A nanobody meets the phenylalanine on a GrpE strand

Start with a phenylalanine. It sits on a β-strand of the target, a GrpE protein homolog from an asterid plant, and the nanobody we follow today builds much of its contact around it. GrpE proteins are the nucleotide exchange factors of Hsp70 chaperones. Nobody has measured binding for anything shown here: structures and outcomes alike are computed predictions.

Target sequence: MKEKALRSYAEMENVMNRTKREAENSKKFAIQNFVKSLLDVADNMERASSVVKESFSKIDESKDTVGAVPLLKTLLEGVEMTDKQLSEVFKKFGVGKYDPTNEEFDPNKHNAVFQVPDPKKAPGMVAVCLKSGYTLHDRIIRPAEVGVTVAMESTKVD

Starting nanobody: EVQLVESGGGLVQAGESLRLSCAASGSISLAQVVGWYRQPPGKQREGVAAILKSGTATYAESVKGRFAISKANAKNTVYLQMNSLRPEDTAVYYCKVYIFGEAYWGQGTQVTVSS

The predicted pose of the binder on its target:
């Protein structure tokens, strides 16, 4: 009778602790689908920043007859600040961005979409990052899409 | 959305040269990778040459020293200079470009090298 009651209390406490841990994890990852939906927006913001910056570097400011250069500078500053603020918001909510270029390929974090024979790098390295990877806390929510190095091929007989 | 159109393929004799061109419908100045692939008869598509965003050009061992890849950003065009062609270089050659994580392929151009 007393031993059954003690086992019942122990089982109840185990259920309560498991339920508490599950609730904490649910709160921790509640934004996962929302963040996943924002990753394309983050990619497009980075694209916009890159395009404007690259295009602006080609402009001869001395030939601006209509006052376009100051407007482009203001636009570039706005795009860069917005991109930075988005990154800061991501960090605040536990969203990490990673670019594994020049790191070892890791199939748990990276999705290899092509192979590059590169004699200057060891095989199995990330030669180029095509899309950044993202984490939410310690969870991979989007693997980085990468090109990986392969060994310079020796002739193989089938 | 970028469209790629290859040209410059054809029938040549072993030892001769060809220059392939790949015209892009949009800017390739920010391309992460530009490259050439080929599919020999009855075989899987294989990489031939690529230029990475870093500017590094890489080549398959079988074409190293004979082929040269280049990119003319002002013309939105990728080139493959193919020298000292061999019968085993016979394939359909494809241009591929990665821009902001999106892959774009051309339709391919046939290169045939007779002995």
């Amino acid at each position: 009778m007393k031993e059954k009651a003690l086992r019942s209390y122990a089982e109840m406490e185990n259920v309560m602790n498991r339920t508490k841990r599950e609730a904490e994890n649910s709160k921790k990852f509640a934004i996962q689908n929302f963040v996943k939906s924002l990753l394309d927006v983050a990619d497009n913001m980075e694209r916009a920043s890159s395009v404007v910056k690259e295009s602006f570097s080609k402009i001869d400011e001395s030939k601006d007859t209509v006052g376009a250069v100051p407007l482009l500078k203001t636009l570039l500053e706005g795009v860069e600040m917005t991109d930075k603020q988005l990154s800061e918001v991501f960090k605040k909510f536990g969203v990490g961005k990673y670019d594994p270029t020049n790191e070892e390929f890791d199939p748990n974090k990276h999705n290899a979409v092509f192979q590059v024979p590169d004699p200057k790098k060891a095989p199995g390295m990330v030669a180029v990052c095509l899309k950044s990877g993202y984490t939410l806390h310690d969870r991979i929510i989007r693997p980085a899409e990468v090109g990986v190095t392969v060994a310079m091929e020796s002739t193989k007989v089938d | 959305e970028v469209q790629l159109v290859e040209s410059g393929g054809g029938l040549v004799q072993a030892g001769e040269s060809l220059r392939l061109s790949c015209a892009a419908s949009g800017s390739i100045s920010l391309a992460q990778v530009v490259g050439w692939y080929r599919q020999p008869p009855g075989k899987q598509r294989e990489g031939v040459a690529a230029i990475l965003k870093s500017g590094t050009a890489t080549y398959a061992e079988s074409v190293k020293g004979r082929f040269a890849i280049s990119k003319a950003n002002a013309k939105n065009t990728v080139y493959l200079q193919m020298n000292s062609l061999r019968p085993e270089d016979t394939a359909v050659y494809y241009c591929k470009v990665y821009i902001f994580g999106e892959a774009y392929w051309g339709q391919g151009t046939q290169v045939t090298v007779s002995s």

Residues are numbered sequentially along each chain. That phenylalanine is F114. Beside it on the target's strands lie V116, V128 and L130; a helix contributes R47, S50, V51 and E54, and a loop adds P117 and D118. In the starting model, the binder's V33 (CDR1) and Y98 (CDR3) pack on F114, while L30 (CDR1) and F100 (CDR3) lean on the helix. This is our first baseline. Each mutant is compared with the baseline of its moment, and replaces it only if predicted to be better.

Mutant 1. Q32F, Y98V and F100Y go in together. In the baseline, Q32 in CDR1 packs on target L130 and its side chain hydrogen-bonds to that residue's backbone. In CDR3, Y98 packs on V113, F114 and L130, and F100 on R47, S50 and V51. The predicted effect on affinity is detrimental, and heavily so; the baseline stays. The model gives no reliable placement for the new side chains. One likely factor is that phenylalanine at 32 has no group to replace glutamine's hydrogen bond.

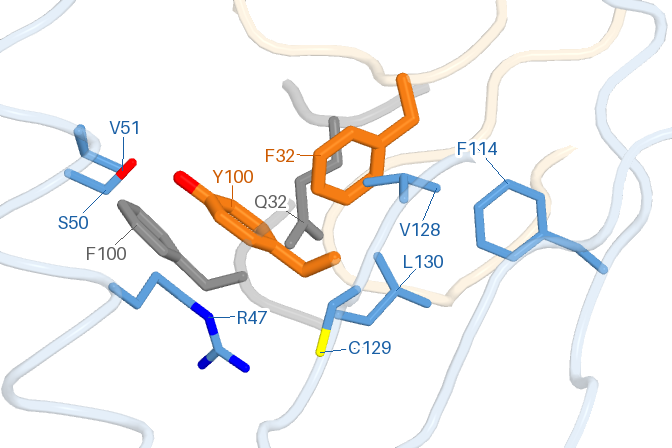
The mutations F100Y and Q32F near target residues R47, V51, F114 and L130, with old side chains in gray, new ones in orange and the target's residues in blue. The close-ups each come from a single predicted structure, whose polar contacts are dashed; only those that persist from model to model count as bonds in the text.

Mutant 2. Next come V33L, T58Y and F100E. V33 packs on target F114 and V128, T58 in CDR2 packs on D118, and F100 covers R47, S50 and V51. Within the binder, this trio is predicted to decrease affinity for the target by a wide margin, so we keep the baseline. The new contacts can't be read with confidence, and the old ones don't settle the cause: a glutamate at 100 could suit R47's positive charge, though hardly V51.

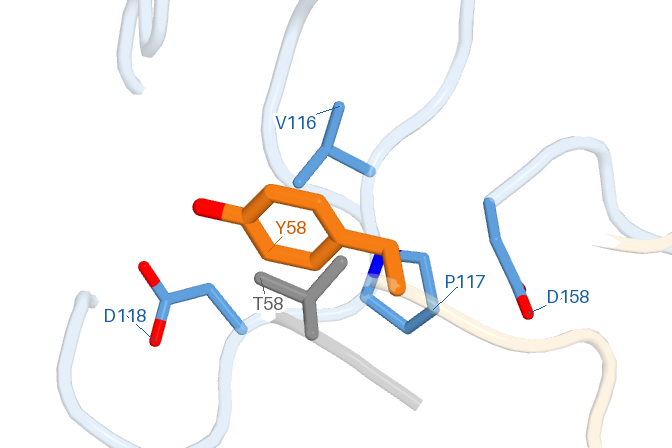
The mutation T58Y beside target residues V116, P117, D118 and D158.

Mutant 3. Now T56I and Y59D, both in CDR2. These are edge positions: T56 only grazes target D118, and Y59 lightly touches P117 and M152. The double mutant's affinity is estimated to be lower than the baseline's, a plain loss rather than a collapse. The baseline is unchanged. Where the new side chains settle is uncertain. Perhaps aspartate's charge is poorly suited to a spot beside proline and methionine.

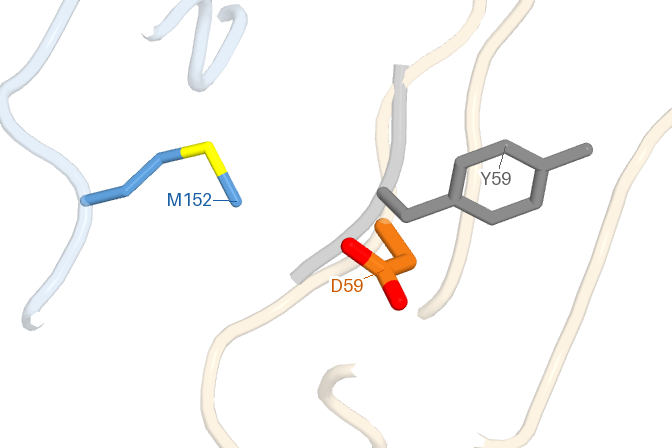
The mutation Y59D near target residue M152.

Mutant 4. We turn to the tip of CDR1 with S29A and L30F. S29 hydrogen-bonds to target E54, and L30 packs on S50, V51 and E54. Under this pair, the interface is predicted to become weaker, again plainly rather than drastically, and the baseline holds. The modelled contacts of A29 and F30 are too unsure to use. Alanine cannot make serine's side-chain hydrogen bond, which may contribute; F30 stays hydrophobic, so its share is unclear.

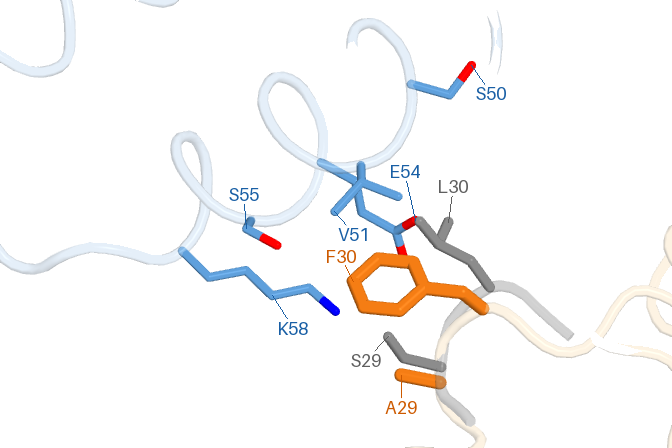
The mutations L30F and S29A facing target residues S50, V51, E54, S55 and K58.

Mutant 5. In CDR3, G101V is paired with E102Q. G101 shares a backbone-to-backbone hydrogen bond with target L130, and E102 comes only lightly near K131. Introduced into this binder, the pair is predicted to be a severe setback for binding. We go on with the same baseline. No dependable contacts emerge for V101 or Q102. A plausible reason is valine's added bulk at a glycine that sits right against the strand.

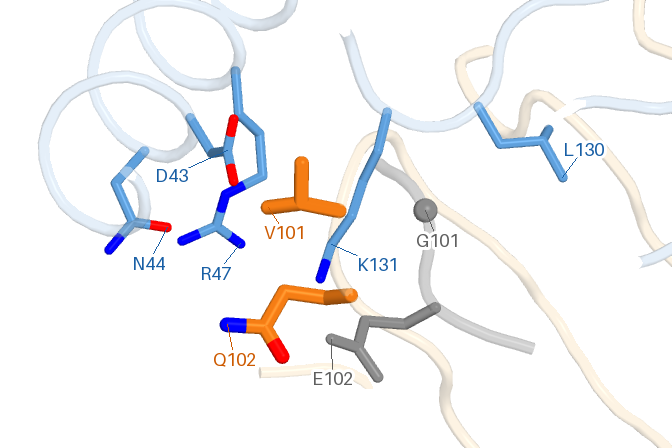
The mutations G101V and E102Q near target residues D43, N44, R47, L130 and K131.

Mutant 6. Here are Q32W, L52S and Y98L. Q32 holds L130 by packing and a hydrogen bond to its backbone, L52 in CDR2 packs on target V116, and Y98 packs on V113, F114 and L130. The triple mutant's affinity probably sinks far below the baseline's, according to the prediction, and the baseline remains. The new side chains have no trustworthy positions. Serine at 52 is small and polar, so it probably offers V116 less than leucine does, but three changes came at once.

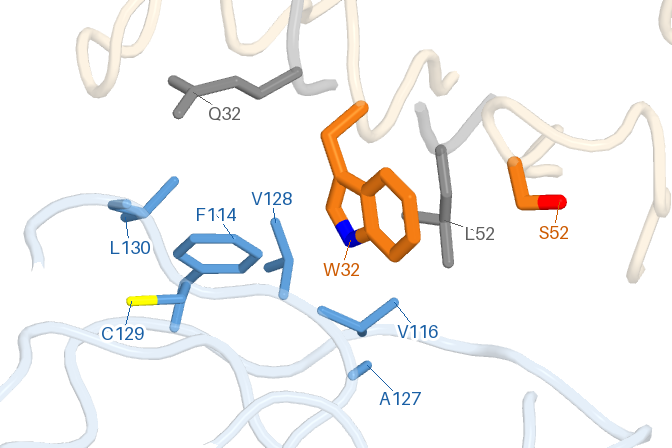
The mutations Q32W and L52S around target residues F114, V116, V128 and L130.

Mutant 7. V33A and Y98D both fall around F114: V33 packs on it and on V128, and Y98 packs on it along with V113 and L130. Predicted effect on affinity: detrimental, by a large margin. The baseline is kept. The model is unsure how A33 and D98 would sit. The likely trouble is a negative charge at 98 among hydrophobic target residues, with a smaller side chain at 33 perhaps adding to it.

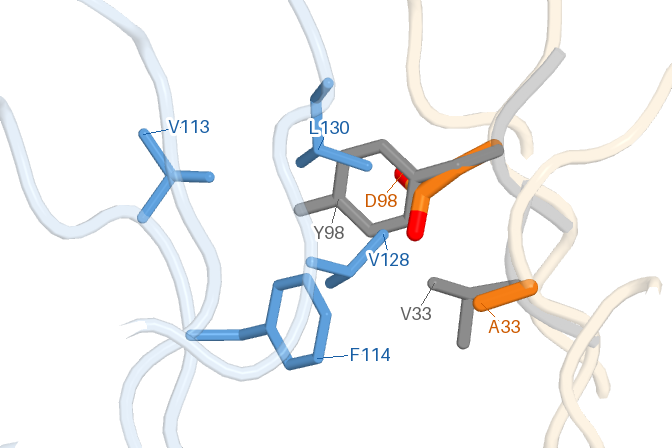
The mutations Y98D and V33A, laid onto the earlier design's pose, near target residues V113, F114, V128 and L130.

Mutant 8. V33I, V34M and Y59W arrive together. V33 packs on F114 and V128, V34 has no steady contact with the target, and Y59 lightly touches P117 and M152. Within the binder, this set is predicted to increase affinity for the target, a plain gain, and the mutant becomes our new baseline. The pose shifts. I33 now packs on F114 and L130, M34 just reaches F114, and W59 forms a backbone-to-backbone hydrogen bond with P117. The unchanged Y37, a framework residue, gains packing on F114 and Q115 and a hydrogen bond to Q115's backbone. S29 loses its bond to E54, so that bond is not indispensable. Extra hydrophobic surface near F114 may help, but the three mutations can't be separated.

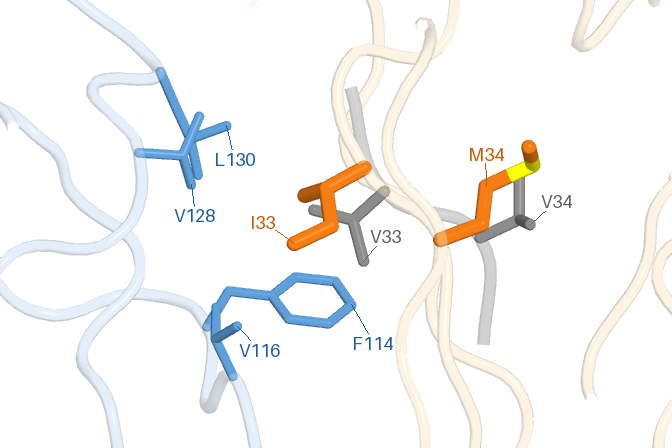
The mutations V33I and V34M near target residues F114, V116, V128 and L130.

Mutant 9. On this baseline we place I33R, T58I and F100M. I33 packs on target F114 and L130. T58 now packs on V116 and D118, with its side chain hydrogen-bonding to P117's backbone, and F100 packs on R47. The mutant's affinity is estimated to be far lower than the baseline's, so nothing is carried forward. Its contacts are not modelled with confidence. Arginine's charge at 33, set against F114 and L130, is a reasonable suspect.

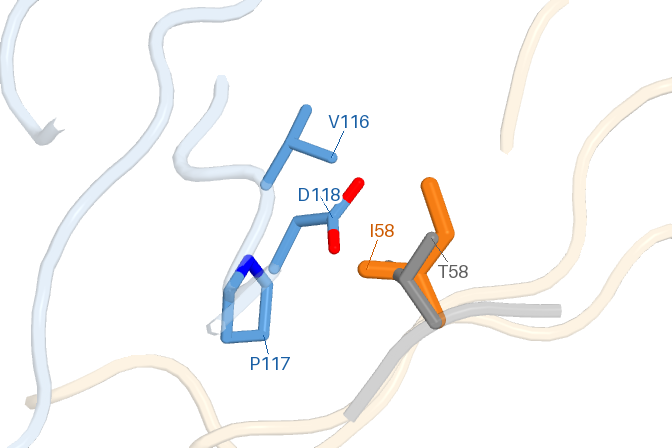
The mutation T58I, laid onto the earlier design's pose, beside target residues V116, P117 and D118.

Mutant 10. M34I and Y98M are next. M34 merely brushes F114, while Y98 packs on V113, F114 and L130 and also hydrogen-bonds to target E145. Under this pair, the interface is predicted to become much weaker, and the baseline survives. We get no firm placement for I34 or M98. Methionine keeps the hydrophobic character at 98 but has no hydroxyl to bond with E145, and that may matter.

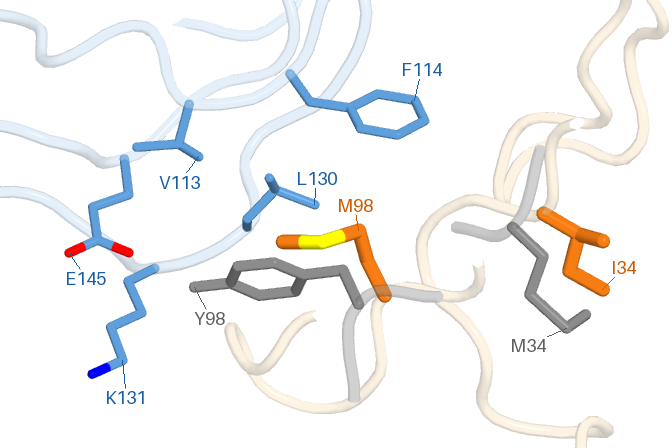
The mutations Y98M and M34I near target residues V113, F114, L130, K131 and E145.

Mutant 11. G35K joins T58V. G35, at the end of CDR1, lightly touches F114; T58 packs on V116 and D118 and bonds to P117's backbone. Introduced into this binder, the pair is predicted to be a major setback for binding, and we return to the baseline. The new contacts are unresolved. Valine is close to threonine in size but has no hydroxyl, so the bond to P117 is probably lost. The lysine came along too, so blame can't be assigned.

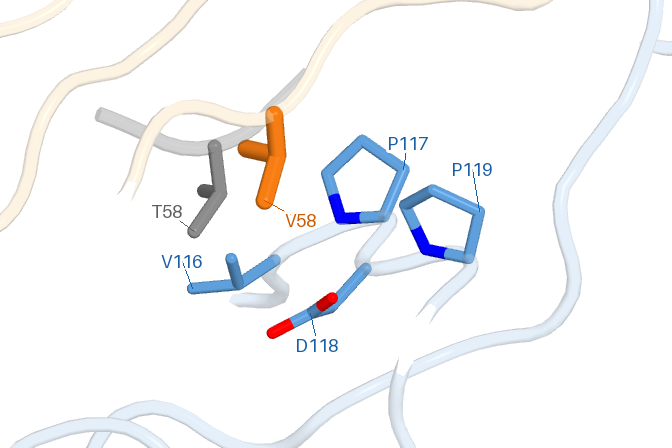
The mutation T58V near target residues V116, P117, D118 and P119.

Mutant 12. I33F, T58E and Y98D touch three contact points at once: I33 on F114 and L130, T58 on V116, P117 and D118, and Y98 on V113, F114, L130 and E145. This mutant's affinity probably drops far below the baseline's, the prediction says, and the baseline stands. None of the new side chains is placed reliably. The two added negative charges would sit near the target's own acids, D118 and E145, which is a likely handicap.

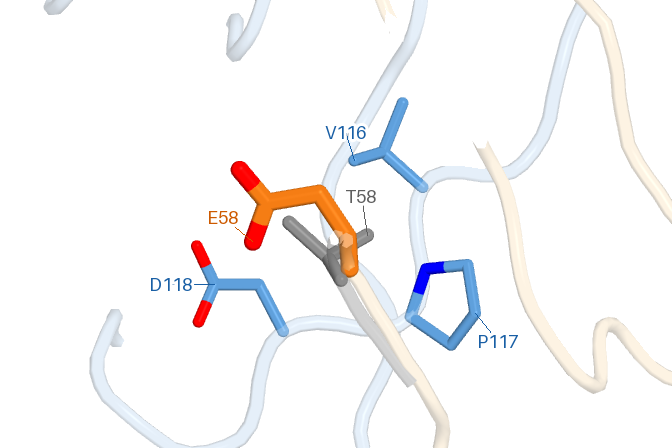
The mutation T58E, laid onto the earlier design's pose, beside target residues V116, P117 and D118.

Mutant 13. Two neighbors in CDR2 change: L52Y and K53R. In this baseline L52 barely meets target V128, and K53 barely meets S50. The predicted effect on affinity is beneficial, a plain improvement, and the double mutant takes over as baseline. Y52 now packs on V128. R53 packs on V51 and forms a salt bridge with E54. There is a cost, as T58 no longer packs on V116, nor Y98 on F114. The opposite charges of R53 and E54 offer a sensible reason for the gain, though Y52 may share it.

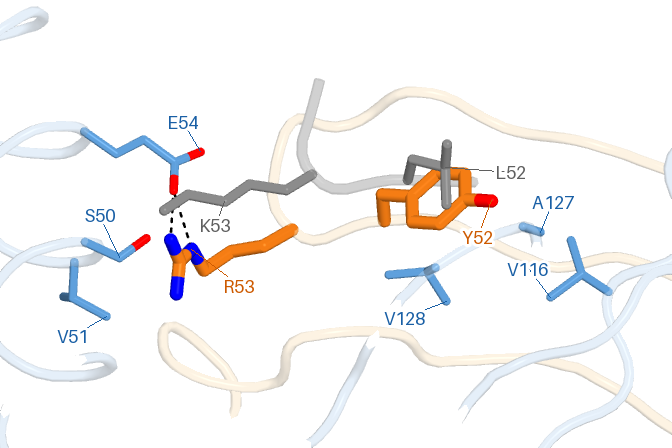
The mutations K53R and L52Y near target residues S50, V51, E54, V116, A127 and V128.

Mutant 14. Y52S is tried with K96W. Y52 packs on V128, and K96 in CDR3 packs on F114 while its side chain hydrogen-bonds to the backbone of V113. Within the binder, this pair is predicted to decrease affinity for the target sharply. The baseline stays put. Neither S52 nor W96 has a dependable position. Serine gives up tyrosine's aromatic surface against V128, a probable part of the loss; how much W96 adds is unknown.

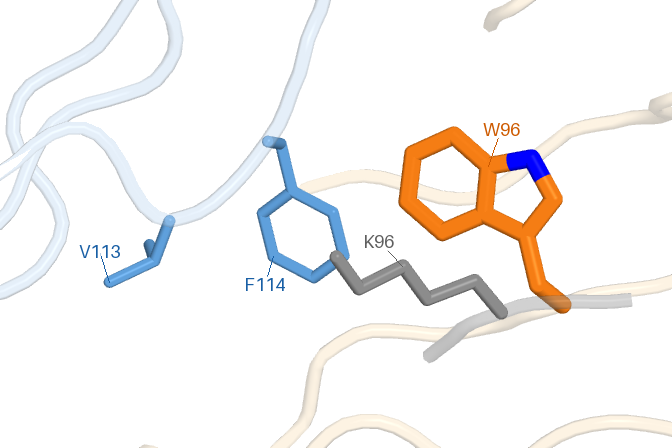
The mutation K96W near target residues V113 and F114.

Mutant 15. L30Q, Y98E and G101N span two loops. L30 packs on V51; Y98 packs on V113 and L130 and hydrogen-bonds to E145; G101 lightly touches R47, K131 and E145. The triple mutant's affinity is estimated to be far lower than the baseline's, which we therefore retain. The new contacts are not clear. A glutamate at 98 would bring a negative charge toward E145, and like charges repel, so that is one probable contributor.

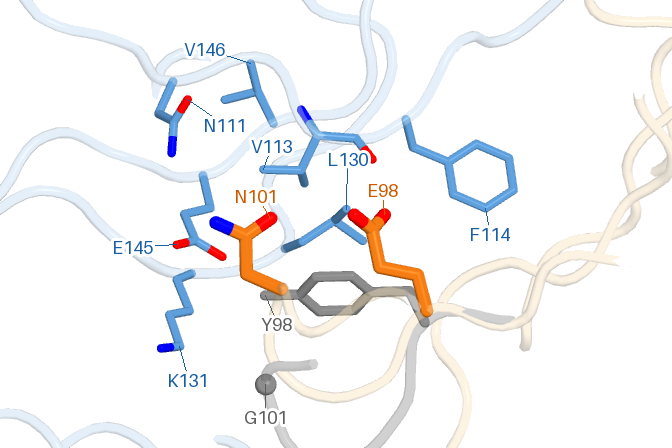
The mutations G101N and Y98E, laid onto the earlier design's pose, near target residues V113, F114, L130, K131 and E145.

Mutant 16. Last, I33D, R53T and S54T. I33 packs on F114 and L130, R53 packs on V51 and pairs with E54, and S54 scarcely touches E54. Under these three, the interface is predicted to become far weaker, and the baseline is untouched. The model can't place the new side chains with assurance. Threonine has no charge to offer E54, so the salt bridge must go; aspartate among hydrophobic residues may hurt as well.

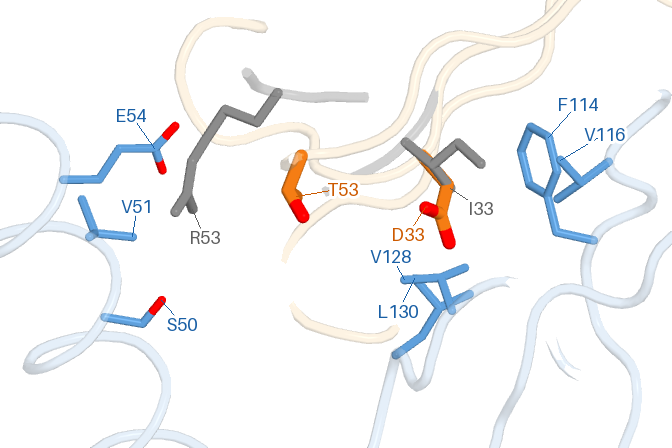
The mutations R53T and I33D, laid onto the earlier design's pose, near target residues V51, E54, F114, V128 and L130.

The best design is therefore mutant 13, carrying V33I, V34M, L52Y, K53R and Y59W. It is predicted to be far better than the starting nanobody, with an interface modelled at moderate confidence.

Final nanobody: EVQLVESGGGLVQAGESLRLSCAASGSISLAQIMGWYRQPPGKQREGVAAIYRSGTATWAESVKGRFAISKANAKNTVYLQMNSLRPEDTAVYYCKVYIFGEAYWGQGTQVTVSS

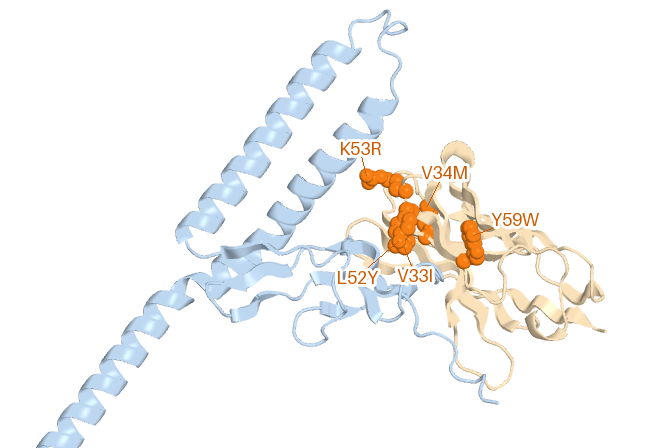
The whole final complex, with the target in pale blue, the binder in pale orange and the side chains that differ from the start as orange spheres.

So what does this target want from a binder? Around F114 and L130, the predictions favor a hydrophobic residue at 33. Isoleucine is in the best design, while sets bringing leucine, alanine, phenylalanine, arginine or aspartate all lose. At 98 they favor tyrosine, which offers both an aromatic face and a bond to E145; every set replacing it falls far behind, though it was never changed alone.

Facing the helix, they favor a hydrophobic L30 near V51 and a positively charged arginine at 53 to pair with E54. At 52, tyrosine against V128 looks better than serine. Along the edge, threonine at 58 supplies a small side chain that bonds to P117's backbone, and tryptophan at 59 appears in the improved designs. Q32 and K96 are worth keeping for their bonds to the backbones of L130 and V113, and G101 for its small size.

What to avoid, on these predictions, is negative charge at 33, 58 or 98, and bulk at 101. Because every mutant carried at least two mutations, these are preferences to test one at a time, not settled rules.